Researcher: The target is the PTS IIA-like nitrogen-regulatory protein PtsN from Sebaldella.

Target sequence: MREIDKDLIFINMNFENKSELFGFIADELKKRNYVTDTYEEAVNKREEKFPTGFQLKNINIAMPHADPVNSRADKLVVLTLEKPVEFQNAEDKGMIGVNIVFGLVFHNRDKHIDYLMRLSNLIQDSGKLEKIKKSVTKDEIYDLLDETFK

Starting minibinder: MSIDLKEIRKIIDEFIKALKDDDEERFKQLLKHVKENYGDQLINILMILVFFINGELYEKFKEYMR

Predicted structure:
Amino acid sequence: MREIDKDLIFINMNFENKSELFGFIADELKKRNYVTDTYEEAVNKREEKFPTGFQLKNINIAMPHADPVNSRADKLVVLTLEKPVEFQNAEDKGMIGVNIVFGLVFHNRDKHIDYLMRLSNLIQDSGKLEKIKKSVTKDEIYDLLDETFK
Amino acid sequence: MSIDLKEIRKIIDEFIKALKDDDEERFKQLLKHVKENYGDQLINILMILVFFINGELYEKFKEYMR
């Protein structure tokens, strides 16, 4: 799957806050020319206005993203976090500690519906999220994602 | 959950139109149709898709779900 790139999977990361996390994601994407210079500011602004934290059964996630104008490719960044990072819940804006971050980069409008459907199915599968959280290698996460997004 | 992408695109477009038009009656008709023919899992997928398309429409989707 073109959107799934092992080089964009980062395990057991530590960030003090979501802004530091967004800076990391933006830097990794910018190095690879997957986003424009506007991406970091755009994802921060979008998150402030429409928070992407989701409190799920056993795992809390966030899905930060920006409008496609800030993107040059269709990619997924996956971060597992050693300690939770605070995000606002999309449901009620209450604070939650997020364990997994799915950084979403959408450029091609025609592809992102299928991709989002598959991501939606993934986040509704608590067993798969637990496997991702417990993964010790990028290969484990990559293989699970490749199967999920096939 | 044997629904193809073309059908899902059609359904999502209808939901987005109802939300943009502030047509709660149409929204609830669409919701009932999806629930009866495809189940709650598709409703969850549609919420997430609307979330990614437009945060303002997602807030309205949540409001109409209550």
């Amino acid at each position: 799957m073109r959107e799934i790139d092992k080089d964009l999977i980062f395990i057991n990361m530590n960030f003090e806050n979501k802004s530091e996390l967004f800076g990391f994601i933006a830097d990794e994407l910018k190095k690879r020319n997957y986003v424009t210079d506007t991406y970091e500011e755009a994802v921060n602004k979008r998150e402030e206005k429409f928070p992407t934290g989701f409190q799920l059964k056993n795992i809390n996630i966030a899905m930060p993203h920006a409008d496609p104008v800030n993107s040059r490719a269709d990619k997924l960044v996956v971060l597992t976090l050693e300690k939770p990072v605070e995000f606002q819940n999309a449901e009620d804006k209450g604070m939650i500690g997020v364990n997994i971050v799915f950084g979403l980069v959408f450029h091609n409008r025609d592809k992102h519906i299928d991709y989002l459907m598959r991501l939606s199915n993934l986040i509704q599968d608590s067993g798969k999220l637990e496997k991702i959280k417990k993964s010790v290698t990028k290969d484990e996460i990559y293989d699970l994602l490749d199967e999920t997004f096939k | 959950m044997s629904i193809d992408l073309k059908e899902i695109r059609k359904i999502i477009d209808e939901f987005i139109k109802a939300l943009k038009d502030d047509d709660e009656e149409r929204f609830k008709q669409l919701l009932k149709h999806v629930k009866e023919n495809y189940g709650d899992q598709l409703i969850n997928i549609l919420m997430i898709l609307v979330f990614f398309i437009n945060g303002e429409l997602y807030e309205k989707f949540k409001e109409y779900m209550r």

Modeller: Every structure and outcome here is a computed prediction, with no experimental measurement behind it.

Researcher: The first step changes the binder's phenylalanine 52 to tryptophan and tyrosine 58 to arginine. Phe52, in helix 3, contacts target Met63, His65, Leu104, Phe106 and Leu116; Tyr58, in helix 4, grazes target Ala90 and Glu91. What happens?

Modeller: Predicted binding is reduced, so the start remains the working design. The variant cannot be placed reliably. Tryptophan may crowd the pocket, or arginine may be a poor substitute for the ring.

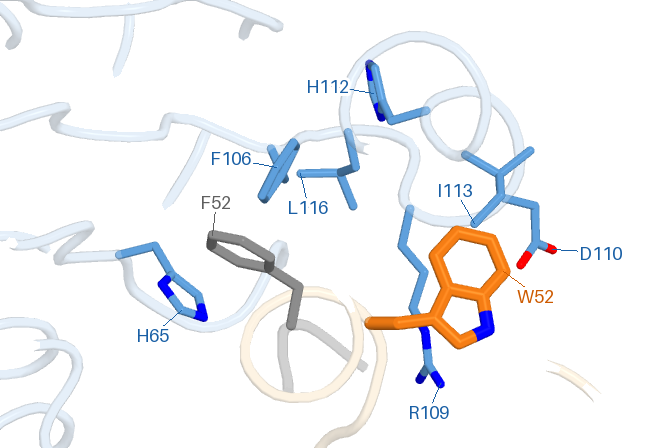
Phenylalanine 52 to tryptophan near target His65, Phe106 and Leu116, with the old side chain gray, the new one orange and target residues blue. Throughout, dashed lines are the polar contacts of just the one model drawn; the description keeps to bonds found in a majority of the models.

Researcher: What about methionine 1 to glutamine, in a binder loop with no lasting target contact?

Modeller: Predicted binding is essentially unchanged, and the mutation is dropped. Glutamine finds no steady partner either.

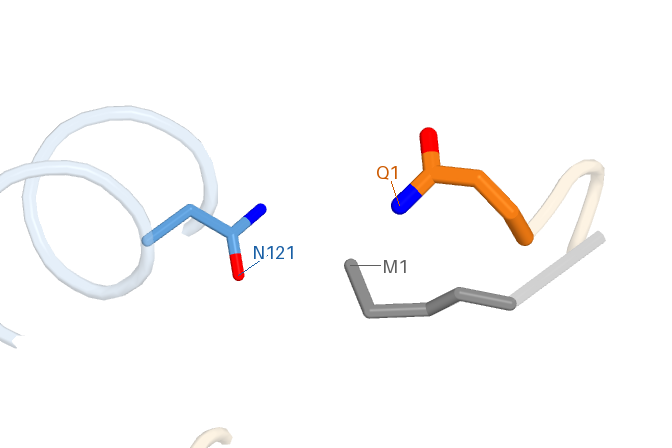
Methionine 1 to glutamine, with target Asn121.

Researcher: And leucine 49 to lysine? This helix 3 residue rests against target Ile113 and Leu116.

Modeller: That is expected to hurt, so leucine stays. The binding arrangement is uncertain, but a positive charge may suit those hydrophobic neighbours poorly.

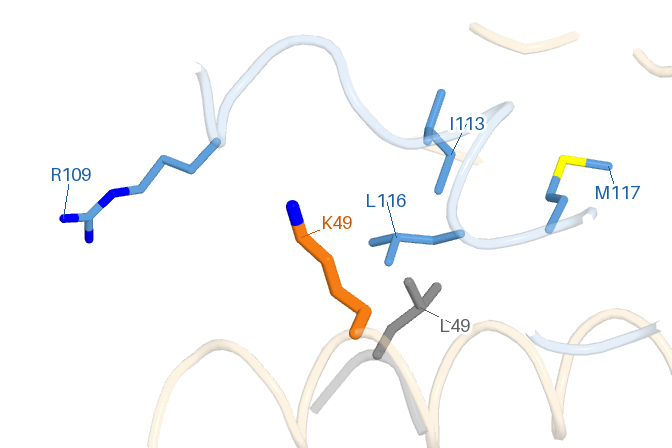
Leucine 49 to lysine, with target Arg109, Ile113 and Leu116.

Researcher: Suppose we change that leucine 49 to methionine, and glutamate 56 to tryptophan? Glu56, in helix 4, forms a salt bridge with target Lys49 and touches target Phe50.

Modeller: The pair is about level by the score and is not kept. With no dependable placement, contacts cannot explain the result.

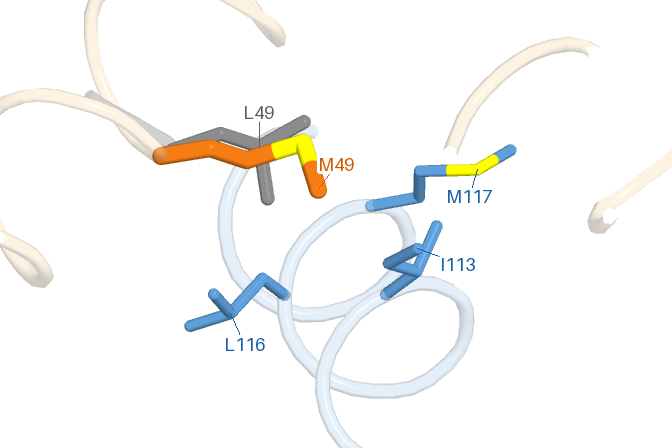
Leucine 49 to methionine, with target Ile113, Leu116 and Met117.

Researcher: Next come tyrosine 58 to arginine and lysine 62 to arginine. Both sit by target Ala90 and Glu91, with Lys62 hydrogen-bonding to their backbone.

Modeller: This variant is inferior by the score and is discarded. Its position on the target is unresolved. Both variants with Arg58 fare worse, which casts suspicion on it, though neither isolates it.

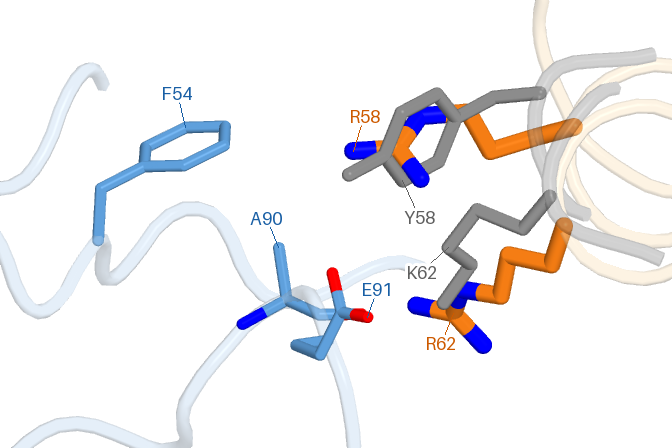
Tyrosine 58 to arginine and lysine 62 to arginine, overlaid on the earlier pose, with target Phe54, Ala90 and Glu91.

Researcher: How about methionine 47 to lysine, isoleucine 48 to leucine and lysine 62 to isoleucine? In helix 3, Met47 has no steady partner and Ile48 meets target Ser120 and Ile123; Lys62 has those backbone bonds.

Modeller: Predicted binding is improved, and all three enter the working design. Lys47 forms a salt bridge with target Glu91, Ile62 leans on that same glutamate, and Leu48 reaches target Met63, Leu119 and Ser120. Binder Tyr58 also settles against target Phe54 and Ala90, although binder Phe52 loses target Met63 and Leu104. Charge pairing and a changed hydrophobic fit could both contribute.

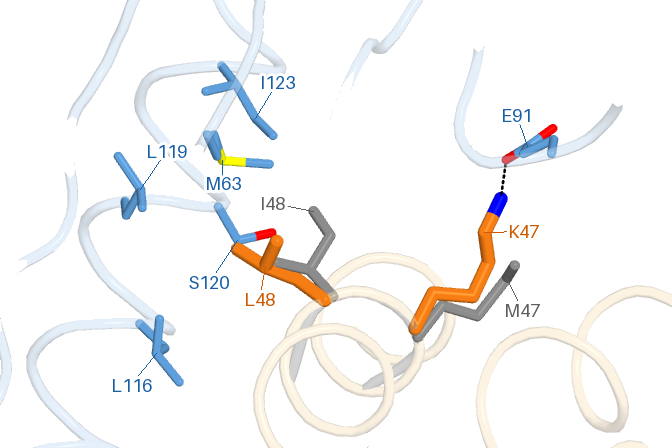
Isoleucine 48 to leucine and methionine 47 to lysine, with target Met63, Glu91, Leu119 and Ser120.

Researcher: What if we change leucine 48 to isoleucine and leucine 49 to glutamate? Leu48 has the contacts just described, and Leu49 still meets target Ile113 and Leu116.

Modeller: Predicted binding hardly moves, so both leucines stay. Ile48 loses target Met63, while Glu49 trades its hydrophobic partners for a hydrogen bond to target His112. That bond, with binder Phe52 gaining target Leu104 and Leu119, may offset the losses.

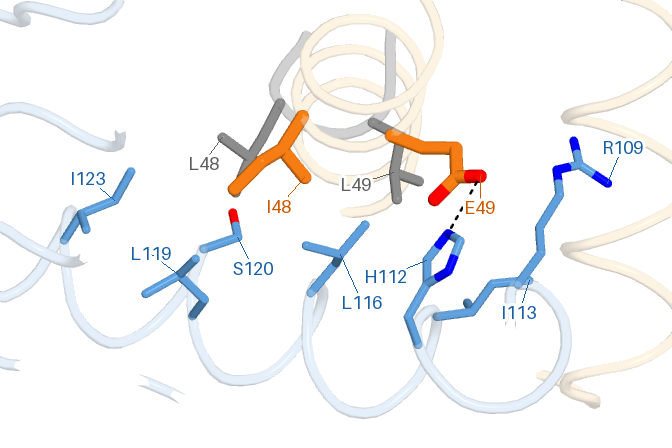
Leucine 48 to isoleucine and leucine 49 to glutamate, with target His112, Leu116, Leu119 and Ser120.

Researcher: Now lysine 47 to glutamate and tyrosine 58 to leucine. Lys47 pairs with target Glu91, and Tyr58 lies against target Phe54 and Ala90.

Modeller: These are expected to hurt a great deal, and neither is kept. No trustworthy arrangement emerges. Glu47 would plausibly repel target Glu91, and leucine lacks the ring's broad face.

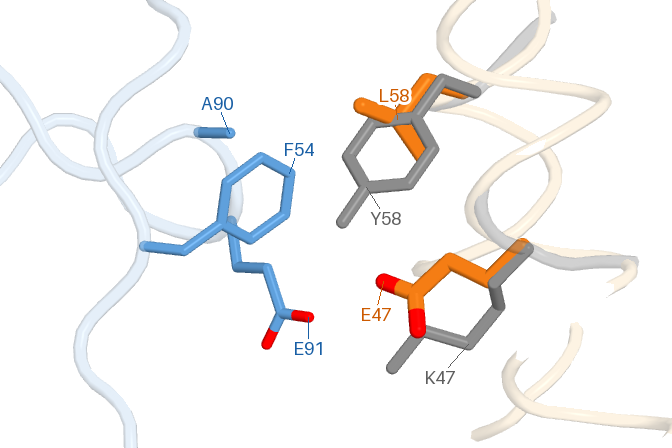
Tyrosine 58 to leucine and lysine 47 to glutamate, overlaid on the earlier pose, with target Phe54, Ala90 and Glu91.

Researcher: What does isoleucine 53 to glutamate do? It sits in helix 3 without a regular target contact.

Modeller: It is expected to help, and joins the working design. Glu53 has no steady partner either, but binder Leu48 gains target Leu116 and binder Phe52 regains target Leu104. The effect seems indirect, and its cause is unclear.

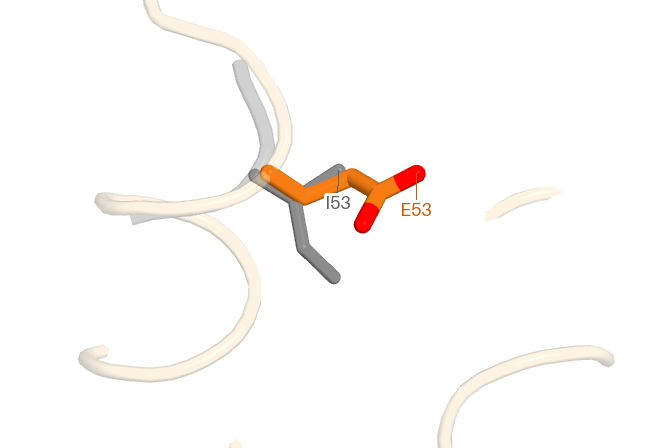
Isoleucine 53 to glutamate, with no target residue close enough to draw.

Researcher: Also in helix 3, consider asparagine 44 to serine and isoleucine 45 to methionine. Asn44 hydrogen-bonds to target Gln124, and Ile45 touches target Met117.

Modeller: Together they reduce predicted binding and are set aside. Ser44 only brushes target Ser120 and Gln124, perhaps being too short for the bond. Met45 adds target Ser120, but binder Leu48 loses target Leu116 and Leu119, and binder Phe51 loses target Met63.

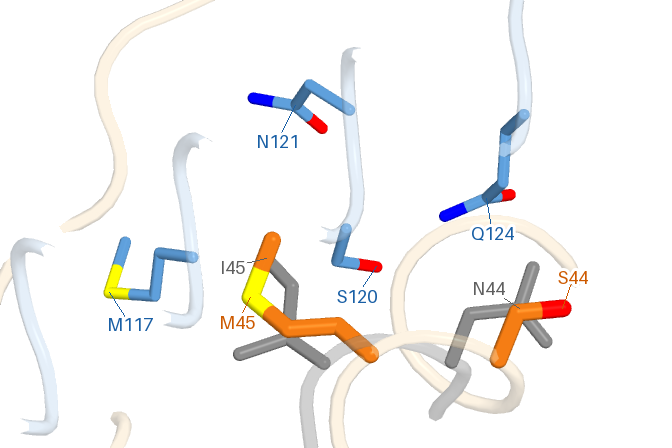
Isoleucine 45 to methionine and asparagine 44 to serine, with target Met117, Ser120 and Gln124.

Researcher: And leucine 48 to methionine with tyrosine 58 to leucine? Leu48 now contacts target Met63, Leu116, Leu119 and Ser120, while Tyr58 touches target Ala90.

Modeller: By the score this is inferior, so the working design stands. Leu58 keeps target Ala90, but Met48 meets only target Phe54 and Met63. Losing that hold on the target helix may matter, as may the loss of binder Glu59's salt bridge with target Lys93.

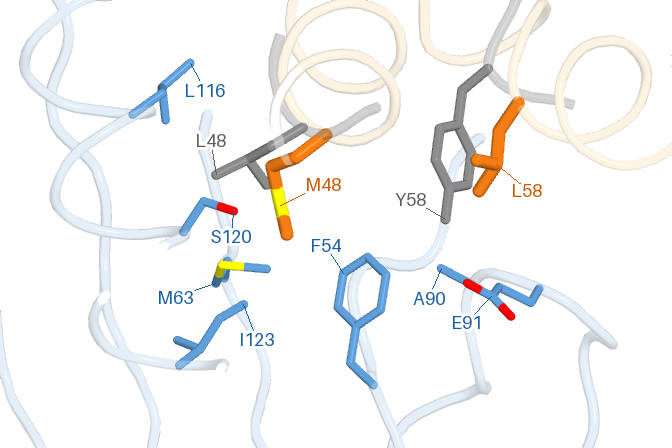
Leucine 48 to methionine and tyrosine 58 to leucine, with target Phe54, Met63, Ala90 and Leu116.

Researcher: Take isoleucine 12 to histidine and phenylalanine 52 to tyrosine. Ile12, in helix 1, has no stable target partner; Phe52 contacts target Met63, His65, Leu104 and Leu116.

Modeller: The result is superior by the score, and both mutations carry forward. His12 stays free of steady contacts. Tyr52 keeps target His65 and Leu116, exchanging the other two for Phe106 and His112. A ring with a polar tip may suit this histidine-lined pocket, though His12 could contribute indirectly.

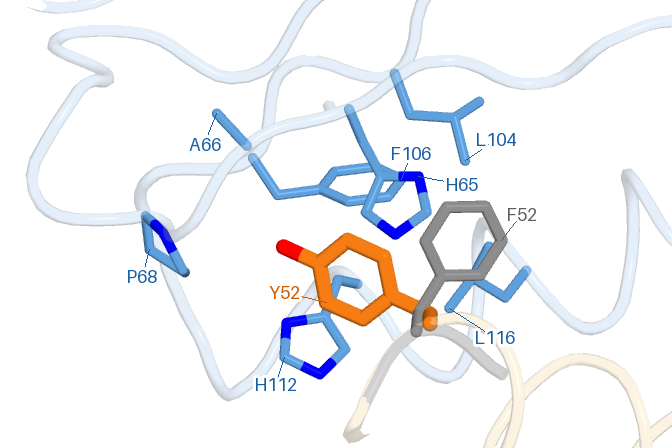
Phenylalanine 52 to tyrosine, with target His65, Phe106, His112 and Leu116.

Researcher: What about arginine 9 to histidine and glutamine 41 to serine? Arg9, in helix 1, touches target Ile113; Gln41, in helix 3, hydrogen-bonds to target Asn121.

Modeller: Predicted binding falls, and both are dropped. His9 preserves the Ile113 contact, but Ser41 scarcely reaches target Asn121. The missing hydrogen bond is a plausible cause.

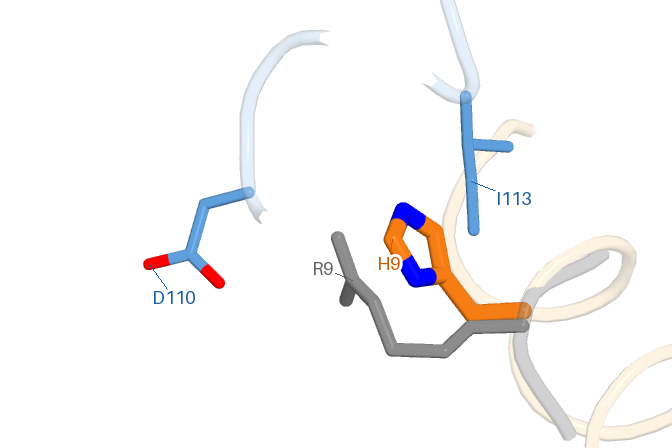
Arginine 9 to histidine, with target Asp110 and Ile113.

Researcher: Suppose we change phenylalanine 51 to isoleucine and tyrosine 52 to isoleucine? Tyr52 occupies its pocket, while Phe51 contacts target Thr52, Phe54, Met63 and His65 and makes a backbone hydrogen bond with target Arg46.

Modeller: Predicted binding is greatly reduced, so both rings stay. Ile51 retains only target Phe54. Ile52 makes backbone hydrogen bonds with target Arg46 and His65 and still contacts the pocket, but loses target His112. Smaller, branched side chains probably cannot cover this surface as the rings do.

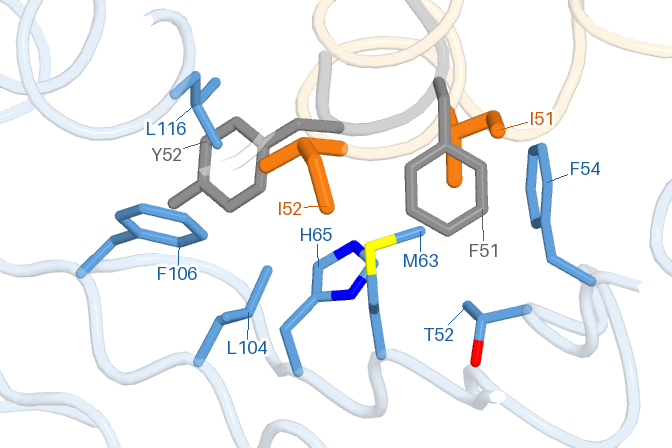
Tyrosine 52 to isoleucine and phenylalanine 51 to isoleucine, with target Phe54, Met63, His65 and Phe106.

Researcher: How do isoleucine 45 to leucine, leucine 49 to aspartate and phenylalanine 51 to methionine fare? Ile45 touches target Met117, Leu49 meets target Ile113 and Leu116, and Phe51 has those same partners.

Modeller: The combination is far inferior by the score and is discarded. Leu45 adds target Leu116 and Ser120, and Asp49 hydrogen-bonds to target His112, but its charge stays against Ile113 and Leu116, possibly at a cost. Met51 loses target His65, and binder Gln41 loses its bond to target Asn121. The blame cannot be divided.

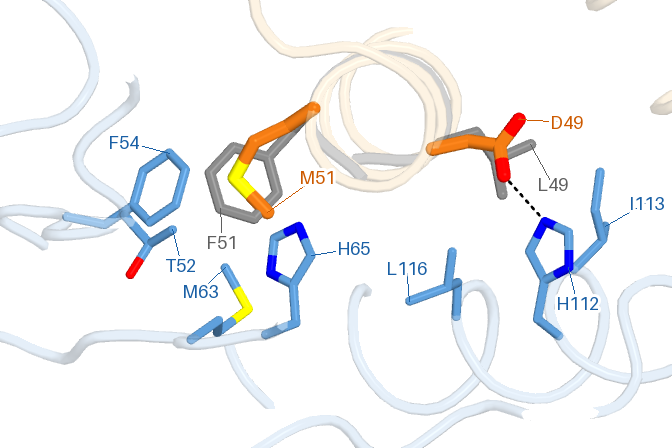
Phenylalanine 51 to methionine and leucine 49 to aspartate, with target Phe54, His65, His112 and Ile113.

Researcher: And arginine 9 to glutamate with tyrosine 58 to phenylalanine? Arg9 touches target Ile113; Tyr58 contacts target Phe54, Ala90 and Glu91, hydrogen-bonding to the glutamate.

Modeller: This pair is expected to help and is kept. Glu9 still touches target Ile113, and Phe58 retains all three partners without the hydrogen bond. The ring may matter more than the hydroxyl, but the contacts do not explain the gain.

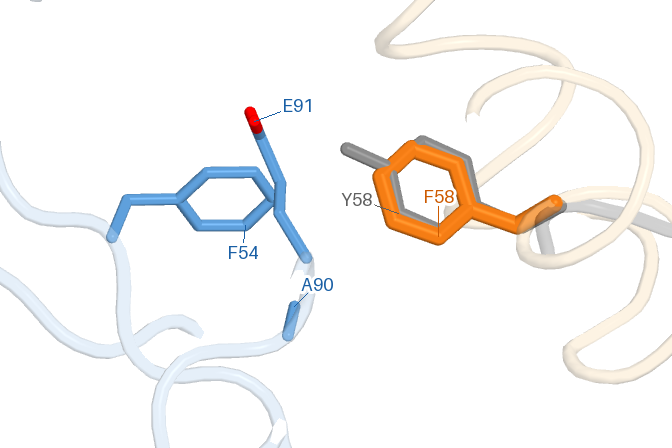
Tyrosine 58 to phenylalanine, with target Phe54, Ala90 and Glu91.

Researcher: Which design is best overall?

Modeller: That latest working design, which is far superior to the start by the score and has a confidently predicted interface.

Final sequence: MSIDLKEIEKIHDEFIKALKDDDEERFKQLLKHVKENYGDQLINILKLLVFYENGELFEKFIEYMR

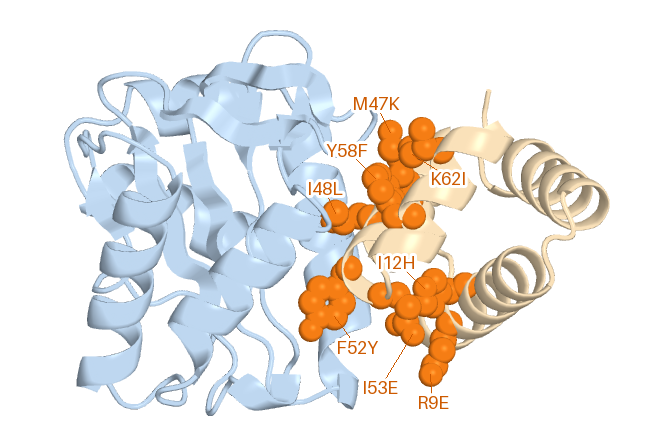
The whole final complex, with the target pale blue, the binder pale orange and side chains differing from the start as orange spheres.

Researcher: So what does this target want from a binder?

Modeller: The predictions favor a hydrophobic core on helix 3: Phe51 against target Phe54, Met63 and His65, and Tyr52 among target His65, Phe106, His112 and Leu116. Aliphatic Ile45, Leu48 and Leu49, helped by Leu5 from helix 1, cover the target helix from Ile113 to Ser120. On helix 4, they favor a ring at 58, with Ile62 beside target Glu91.

Around that core, they favor binder Lys47 and Glu59 pairing with target Glu91 and Lys93, and polar Gln41 and Asn44 reaching target Asn121 and Gln124. Binder Glu53 is favored without any steady contact.

They argue against lysine at binder position 49. Less certainly, since these mutations come in combinations, they discourage replacing the rings at 51, 52 and 58 with nonaromatic residues, tryptophan at 52, methionine at 48, aspartate at 49, a negative charge at 47, and shortening 41 or 44 to serine.